# A minibinder against a helical face of a phage protein

The target was a phage protein, or possibly one domain of it. The binding site was a largely helical face bordered by a loop, mixing hydrophobic side chains with charged ones and exposed backbone groups.

Target sequence: MTDFDEEELRIQNERKKNDLEQREKDDIKFVMDSEQGRRVVWGLLERGQVFGTCFNVDPNITAFNEGQRNLALVLFQRVMTHCPDQYLKMAAEASEQE

Starting minibinder, 91 residues: ELKLLKKAAEKAMKRVKALKKKNPGLSKEDLLEFFKHMAFVQFRQLAADDDDDEDDDDDAFMSDEEVQEIMAELAEIAADLLEEYMEELED

In silico complex, binder last:
Amino acid sequence: MTDFDEEELRIQNERKKNDLEQREKDDIKFVMDSEQGRRVVWGLLERGQVFGTCFNVDPNITAFNEGQRNLALVLFQRVMTHCPDQYLKMAAEASEQE
Amino acid sequence: ELKLLKKAAEKAMKRVKALKKKNPGLSKEDLLEFFKHMAFVQFRQLAADDDDDEDDDDDAFMSDEEVQEIMAELAEIAADLLEEYMEELED
């Protein structure tokens, strides 16, 4: 195993990462492009309590809530990174639907 | 750290400016909420990149305490930057 082989692997891994990022962008834009997709996403963000507290006097429940939130944060990050305009539309729709 | 927080807020400010141009009717309060959330997202991205072997940027567990602390710090920075931006628009 040589230093050149390690360098080439790092370059190829970076290309894979960039390609996956582009697909992630395209996919989340597809989901956010419909009212139905936006409702699904909003429901998951609410369930994950992205902007609330996870605190519970039982530390096991706190840990469970933190796990749920961190999954929802992945989704939230994709939406805000790639579809910030659609996030606002989604939030406005949710506010109207009460 | 503080440098990372400020960098995240600066990146988020670019997105806030673009959003305001596209949606001129957004209130200052709407922009601030968006800014805080965008800055938080930028901070997560920067923190993941900084921890880097480049194969580990999507596993950024944050405890509730971390989220609350980071959001509070970013809210202060965002409010200051947004106020400056809004003053520039009036010129």

Nothing here was measured: the structures were computed, and every binding outcome was inferred from them.

In the starting model, the binder's second helix lay against the target's Leu73, Phe76, Gln77 and Met80. Its first helix reached target Asp85 and Leu88, while its third met target Glu66, Arg69 and the loop from Val50 to Phe55. A script chose the swaps, and each mutant was built on and compared with the baseline, the best design up to that point.

## The central helix and its flanks

L19Q/H37N/Q45M/V67Y was predicted to bind better than the start and became the baseline. Binder Gln19 kept the leucine's packing against target Asp85 and Leu88 and added a hydrogen bond to Asp85. Binder Asn37 gave up the histidine's contact with target Phe51, stayed against Phe76 and hydrogen-bonded to Tyr87. Binder Tyr67, like the valine, lay on target Arg69, but also reached Leu73 and bonded to the Val50 backbone. Binder Met45 only grazed the target, and Met71 slipped off target Phe51. Adding polar bonds while keeping most of the packing plausibly helped, though no single swap could be credited.

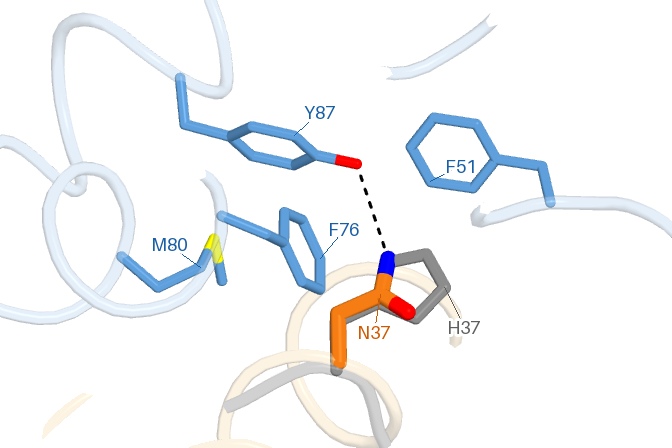
H37N is shown with target Phe51, Phe76, Met80 and Tyr87, with the old side chain gray, the new one orange and target residues blue. In every panel, a dashed line is a polar contact in that particular model; a bond that most other predictions lack is treated as absent in the text.

N37S/M38F/F61W/D64E was predicted to bind far worse and was dropped. No reliable pose emerged, so there were no new contacts to read. The swaps had disturbed binder Asn37 at target Tyr87, Met38 on target Met80, and Phe61 on target Glu66 and Asn70. They had also lengthened binder Asp64, which hydrogen-bonded to target Thr53 and the Cys54 backbone and formed a salt bridge with Arg69. Glutamate kept the charge but may have overshot those partners.

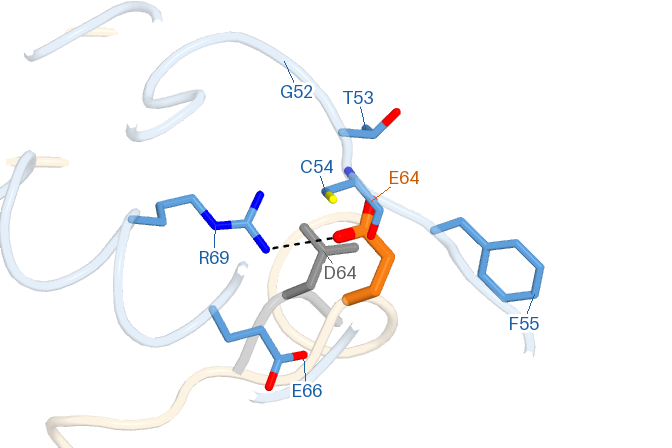
D64E is shown with target Gly52, Thr53, Cys54, Phe55, Glu66 and Arg69.

M71R alone was predicted to bind better and was carried forward. Where the methionine had no steady contact, the binder's new arginine hydrogen-bonded to the backbone of target Val50. A long hydrogen-bond donor suits an exposed backbone carbonyl, which probably explained the gain, even though binder Phe61 and Met62 let go of target Asn70.

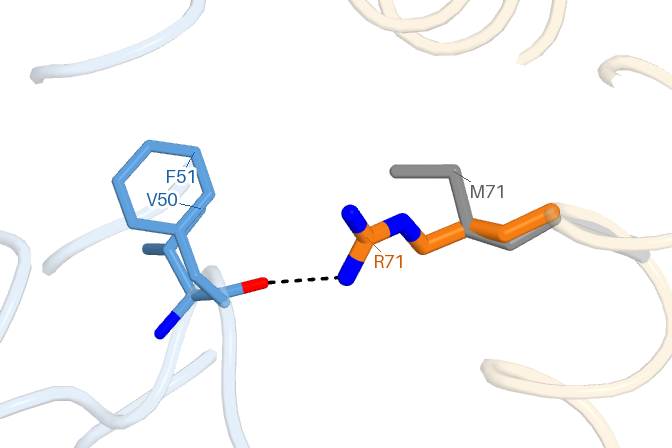
M71R is shown with target Val50 and Phe51.

For Q19S/N37D/M38Q/M62F, predicted binding was far worse, and the model could not place the binder with confidence. Binder Gln19 had rested on target Asp85 and Leu88, Asn37 on Phe76 and Tyr87, and Met38 on Met80, while Met62 had no steady partner. Putting a charge and a polar amide against a largely hydrophobic patch may have been costly, but without a pose that remained a guess.

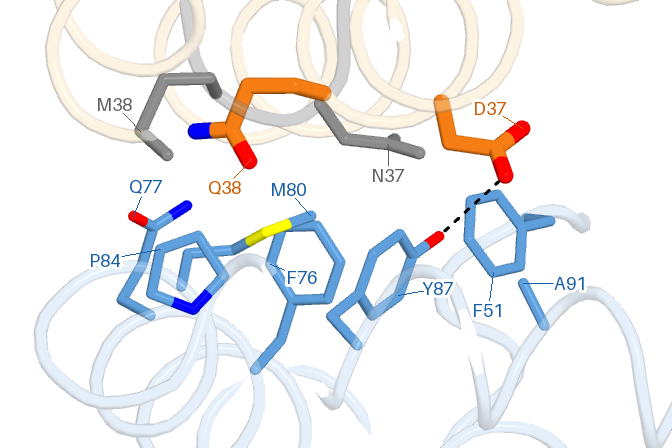
N37D and M38Q are shown with target Phe51, Phe76, Gln77, Met80, Pro84, Tyr87 and Ala91.

## Around the target's loop and Arg69

L5I/S63P/D64S/Y85F was predicted to bind worse, so the baseline stood. Binder positions 5 and 85 made no steady target contact before or after, and Pro63, like the serine, only brushed the surface. The clear change was at binder position 64, where serine bonded to target Glu66 but lost Thr53, Cys54 and the Arg69 salt bridge. It seemed unable to tie the loop and helix together as aspartate had.

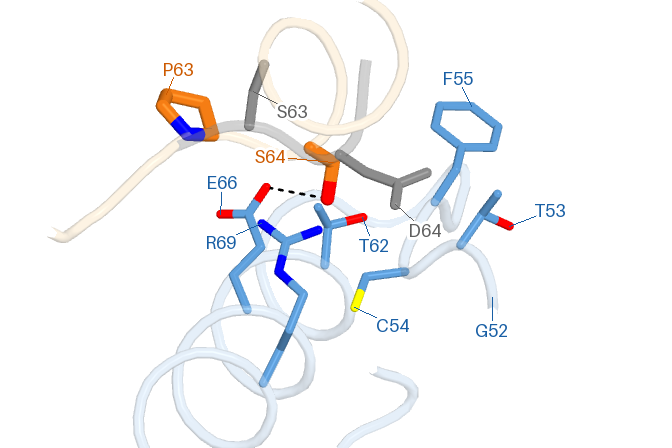
D64S and S63P are shown with target Gly52, Thr53, Cys54, Phe55, Thr62, Glu66 and Arg69.

M45G/Y67E also came out worse in the prediction. Binder Glu67 gained a salt bridge with target Arg69, but gave up the tyrosine's packing on Leu73 and its bond to the Val50 backbone. Binder Gly45 lost most of the methionine's contact with target Gln77, and glycine tends to loosen a helix. The new charge pair apparently did not cover these combined losses.

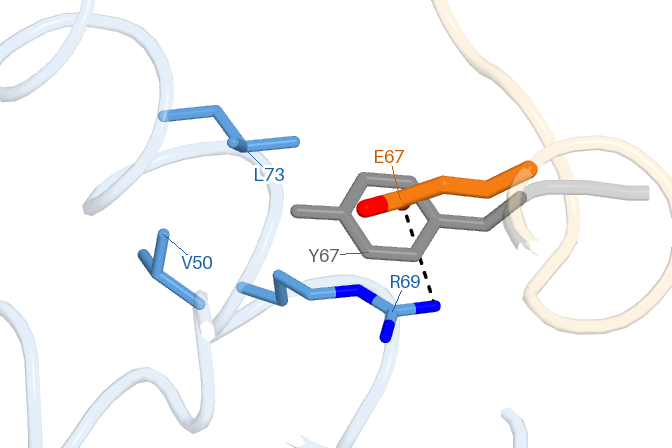
Y67E is shown with target Val50, Arg69 and Leu73.

Predicted binding was worse for R15A/D30E/N37S/D64N too. Binder Ala15 lost the arginine's bond to the backbone of target Thr81, Ser37 stayed on target Phe76 but lost Tyr87, and Glu30 merely grazed target Leu88. Binder Asn64 preserved much of the aspartate's network, including target Thr53 and Cys54, but met Arg69 with a neutral hydrogen bond in place of the salt bridge. Any of these polar losses could have contributed.

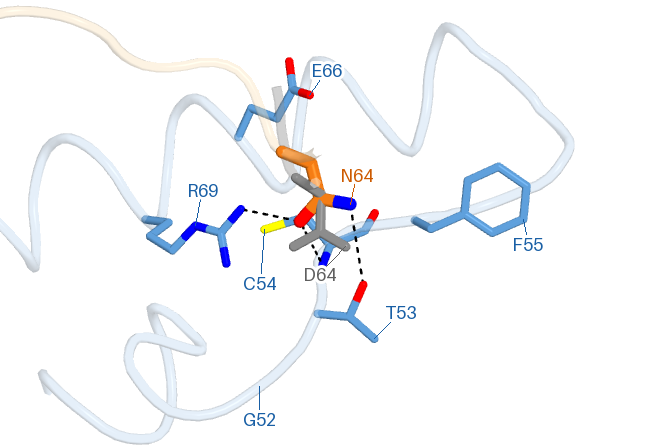
D64N is shown with target Gly52, Thr53, Cys54, Phe55, Glu66 and Arg69.

## The rim of the interface

Q19R/E33D was predicted to bind about as well as the baseline and was not kept. Binder Arg19 retained the glutamine's packing, added target Pro84 and formed a salt bridge with Asp85, while binder residue 33 only skimmed target Tyr87 in either form. Elsewhere, binder Arg71 lost its bond to target Val50, and Phe61 and Met62 regained target Asn70. The gains and losses may have cancelled.

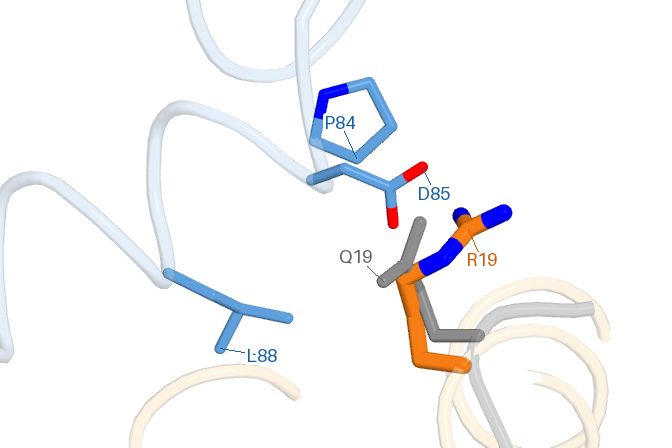
Q19R is shown with target Pro84, Asp85 and Leu88.

With D57E/E87A, the design was predicted to bind better, and this mutant became the baseline. Neither binder position, one in the acidic loop and one in the third helix, touched the target steadily before or after, so the contacts did not explain the gain. An effect on the binder's own fold or net charge was conceivable.

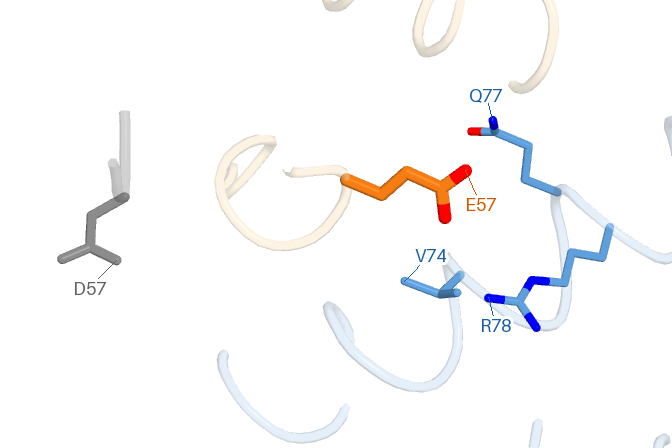
D57E is shown with target Val74, Gln77 and Arg78, with the old binder laid onto the new pose.

## The Met80 patch and the Glu66 corner

M38F/D64Y was predicted to bind far worse. Binder Phe38 packed on target Met80 as the methionine had, but Tyr64 kept only a contact with target Glu66, abandoning Thr53, Cys54 and Arg69. Binder Gln68 also lost its bond to the backbone of target Gly52. A bulky ring in this polar corner seemed the likelier cause, although Phe38 could not be cleared.

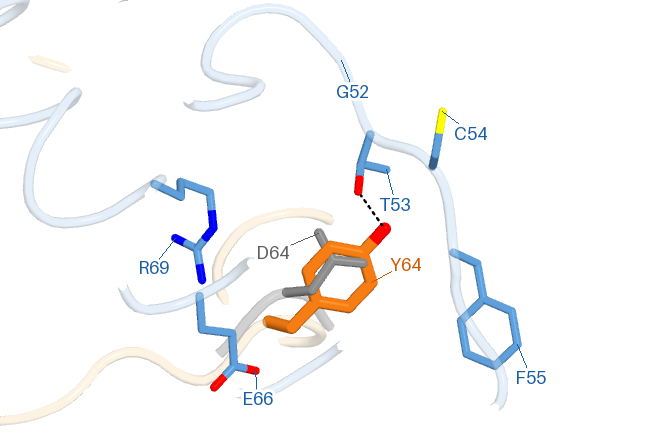
D64Y is shown with target Gly52, Thr53, Cys54, Phe55, Glu66 and Arg69.

M38Q/V41A/S63V/R71L likewise had far worse predicted binding. Binder Ala41 no longer reached target Phe76 as the valine had, Leu71 could not replace the arginine's bond to target Val50, and Met45 came off target Gln77. In exchange, binder Gln38 stayed on target Met80 and bonded to its backbone, and Val63 settled against target Glu66. Those and a few other new contacts apparently failed to offset a thinner hydrophobic center and a looser hold on the loop.

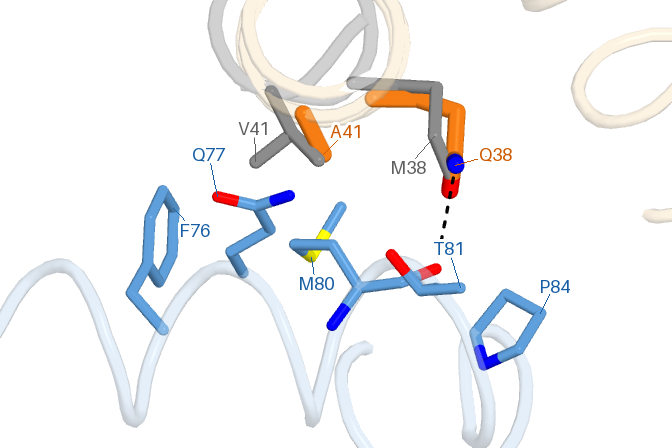
V41A and M38Q are shown with target Phe76, Gln77, Met80, Thr81 and Pro84.

The prediction for F61L/D64P was again far worse binding. Binder residue 61 moved from target Glu66 to Asn70. Binder Pro64 packed on target Phe55, Thr62 and Glu66, but with neither a carboxylate nor a backbone NH it made none of the aspartate's polar bonds. The link from binder Gln68 to target Gly52 disappeared as well.

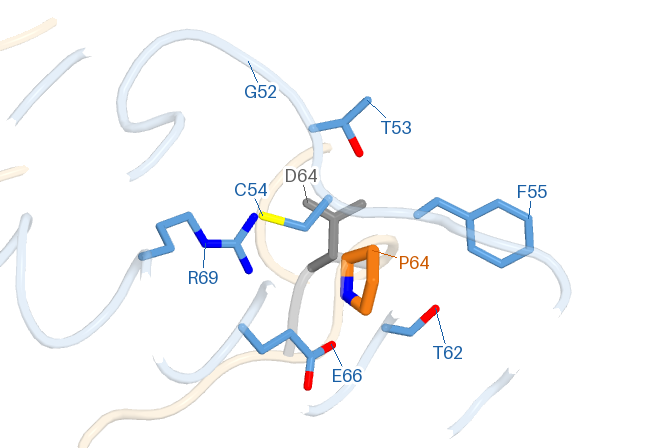
D64P is shown with target Gly52, Thr53, Cys54, Phe55, Thr62, Glu66 and Arg69.

M45R/F61L was predicted to bind worse and was set aside. Binder Leu61 made the same shift to target Asn70, Arg45 only brushed target Gln77 where methionine had packed, and Phe40 left target Leu73. Because this mutant shared F61L with the previous one but fell less far, the proline probably accounted for much of that larger drop.

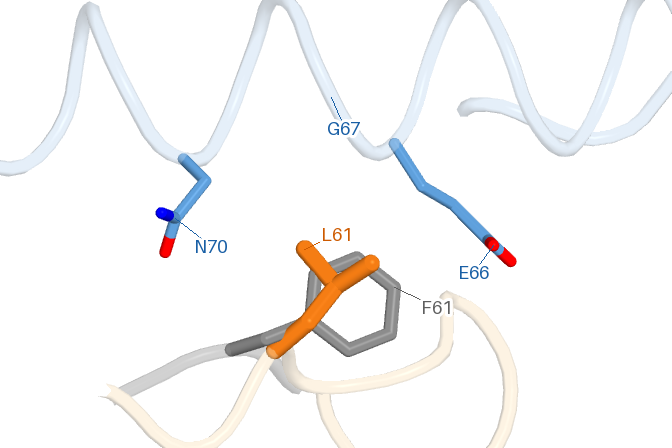
F61L is shown with target Glu66, Gly67 and Asn70.

## Polar contacts at either end of the site

E33D/D91Q was predicted to bind better and replaced the baseline. Binder Glu33 had no steady partner, whereas the shorter Asp33 hydrogen-bonded to target Tyr87; the binder's terminal residue 91 made no steady contact in either form. The new bond was a plausible cause, but E33D had produced neither that bond nor a gain when paired with Q19R, so its effect may have depended on context.

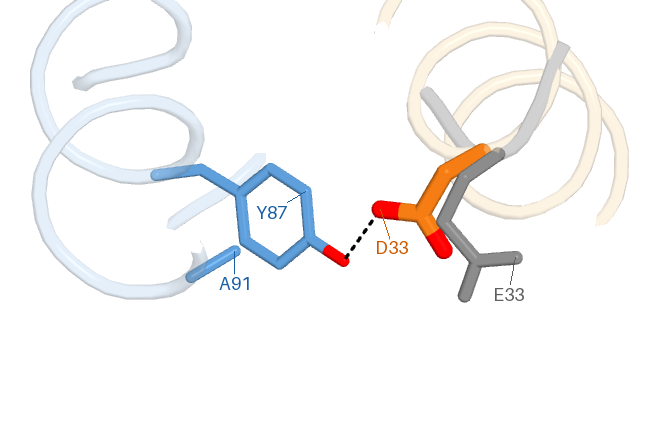
E33D is shown with target Tyr87 and Ala91.

R15K/D64S was predicted to bind worse. Binder Lys15 lost the arginine's bonds to the backbone of target Met80 and Thr81. Binder Ser64 once more held only target Glu66, releasing Thr53, Cys54 and Arg69.

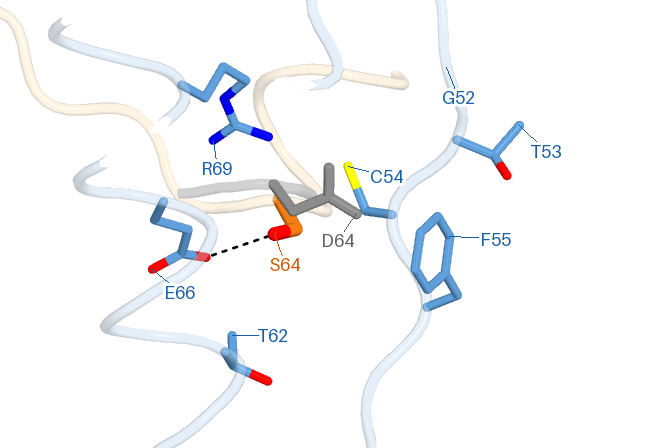
D64S is shown with target Gly52, Thr53, Cys54, Phe55, Thr62, Glu66 and Arg69.

R15K/F61Y left predicted binding essentially unchanged and was not adopted. Binder Lys15 again lost the backbone bonds, while Tyr61 kept the phenylalanine's packing on target Glu66 and added a hydrogen bond to it. This pointed to D64S as the main cost in the previous mutant, unless the tyrosine was masking a penalty from the lysine.

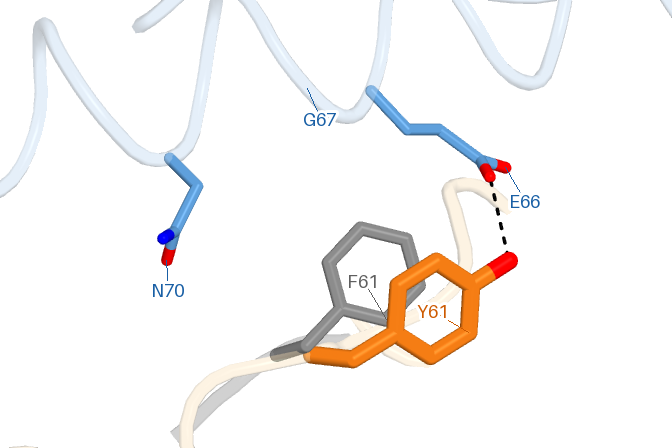
F61Y is shown with target Glu66, Gly67 and Asn70.

D33K on its own was predicted to bind worse, and the aspartate stayed. The binder's lysine lost the hydrogen bond to target Tyr87 and found no steady partner. That fitted a role for a short acceptor facing the tyrosine hydroxyl, though the charge reversal itself may also have mattered.

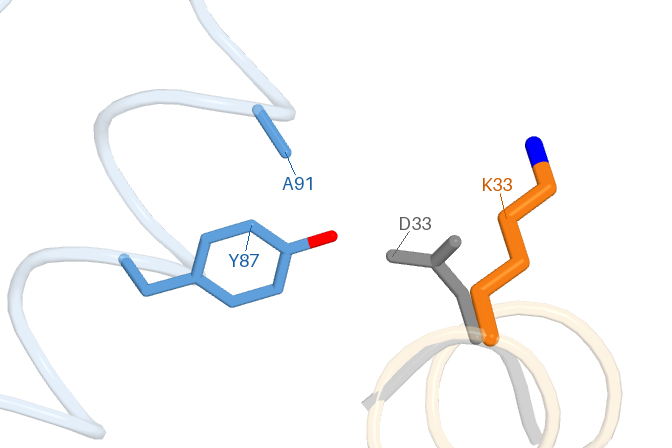
D33K is shown with target Tyr87 and Ala91.

## The whole interface

The best design carried L19Q/E33D/H37N/Q45M/D57E/V67Y/M71R/E87A/D91Q. It was predicted to bind far better than the start, with a confidently modelled interface.

Final sequence: ELKLLKKAAEKAMKRVKAQKKKNPGLSKEDLLDFFKNMAFVQFRMLAADDDDDEDDEDDAFMSDEEYQEIRAELAEIAADLLEEYMAELEQ

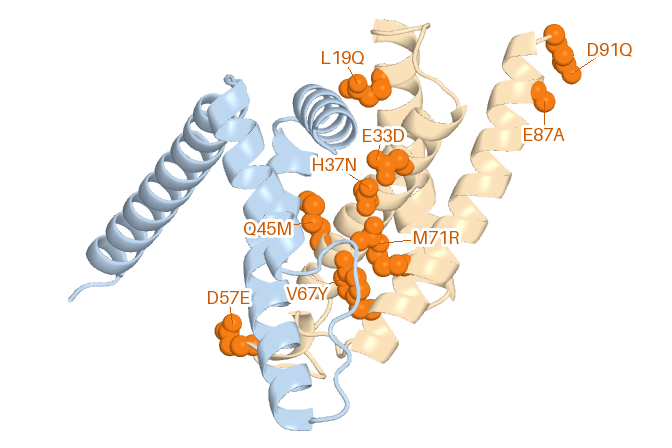
The final complex is shown with the target pale blue, the binder pale orange and the side chains that differ from the start as orange spheres.

The predictions favored a hydrophobic center with well-placed polar groups at both ends. Binder Phe34, Met38, Phe40, Val41 and Met45 covered the target from Leu73 to Leu88, with Arg44 bonding to target Gln77. Mutants that shrank this center or made it more polar fared worse, as did those with a ring at binder position 38, always in company with other swaps.

At the target's loop, the most consistent preference was for aspartate at binder position 64, short and charged, linking target Thr53, Cys54 and Arg69. Every mutant replacing it was predicted to bind worse, although none changed it alone. Binder Tyr67, Gln68 and Arg71 offered hydrogen bonds to the loop's backbone, and the best designs kept an aromatic ring at binder position 61 against target Glu66.

At the other end, the models favored short polar side chains, binder Asp33 and Asn37, facing target Tyr87, with Gln19 and Lys22 meeting target Asp85. Binder Arg15 bonded to the target's backbone but seemed less critical. The predictions argued against lysine at binder position 33, against trading Tyr67 or Arg71 for side chains unable to bond to the target's loop, and above all against disturbing Asp64.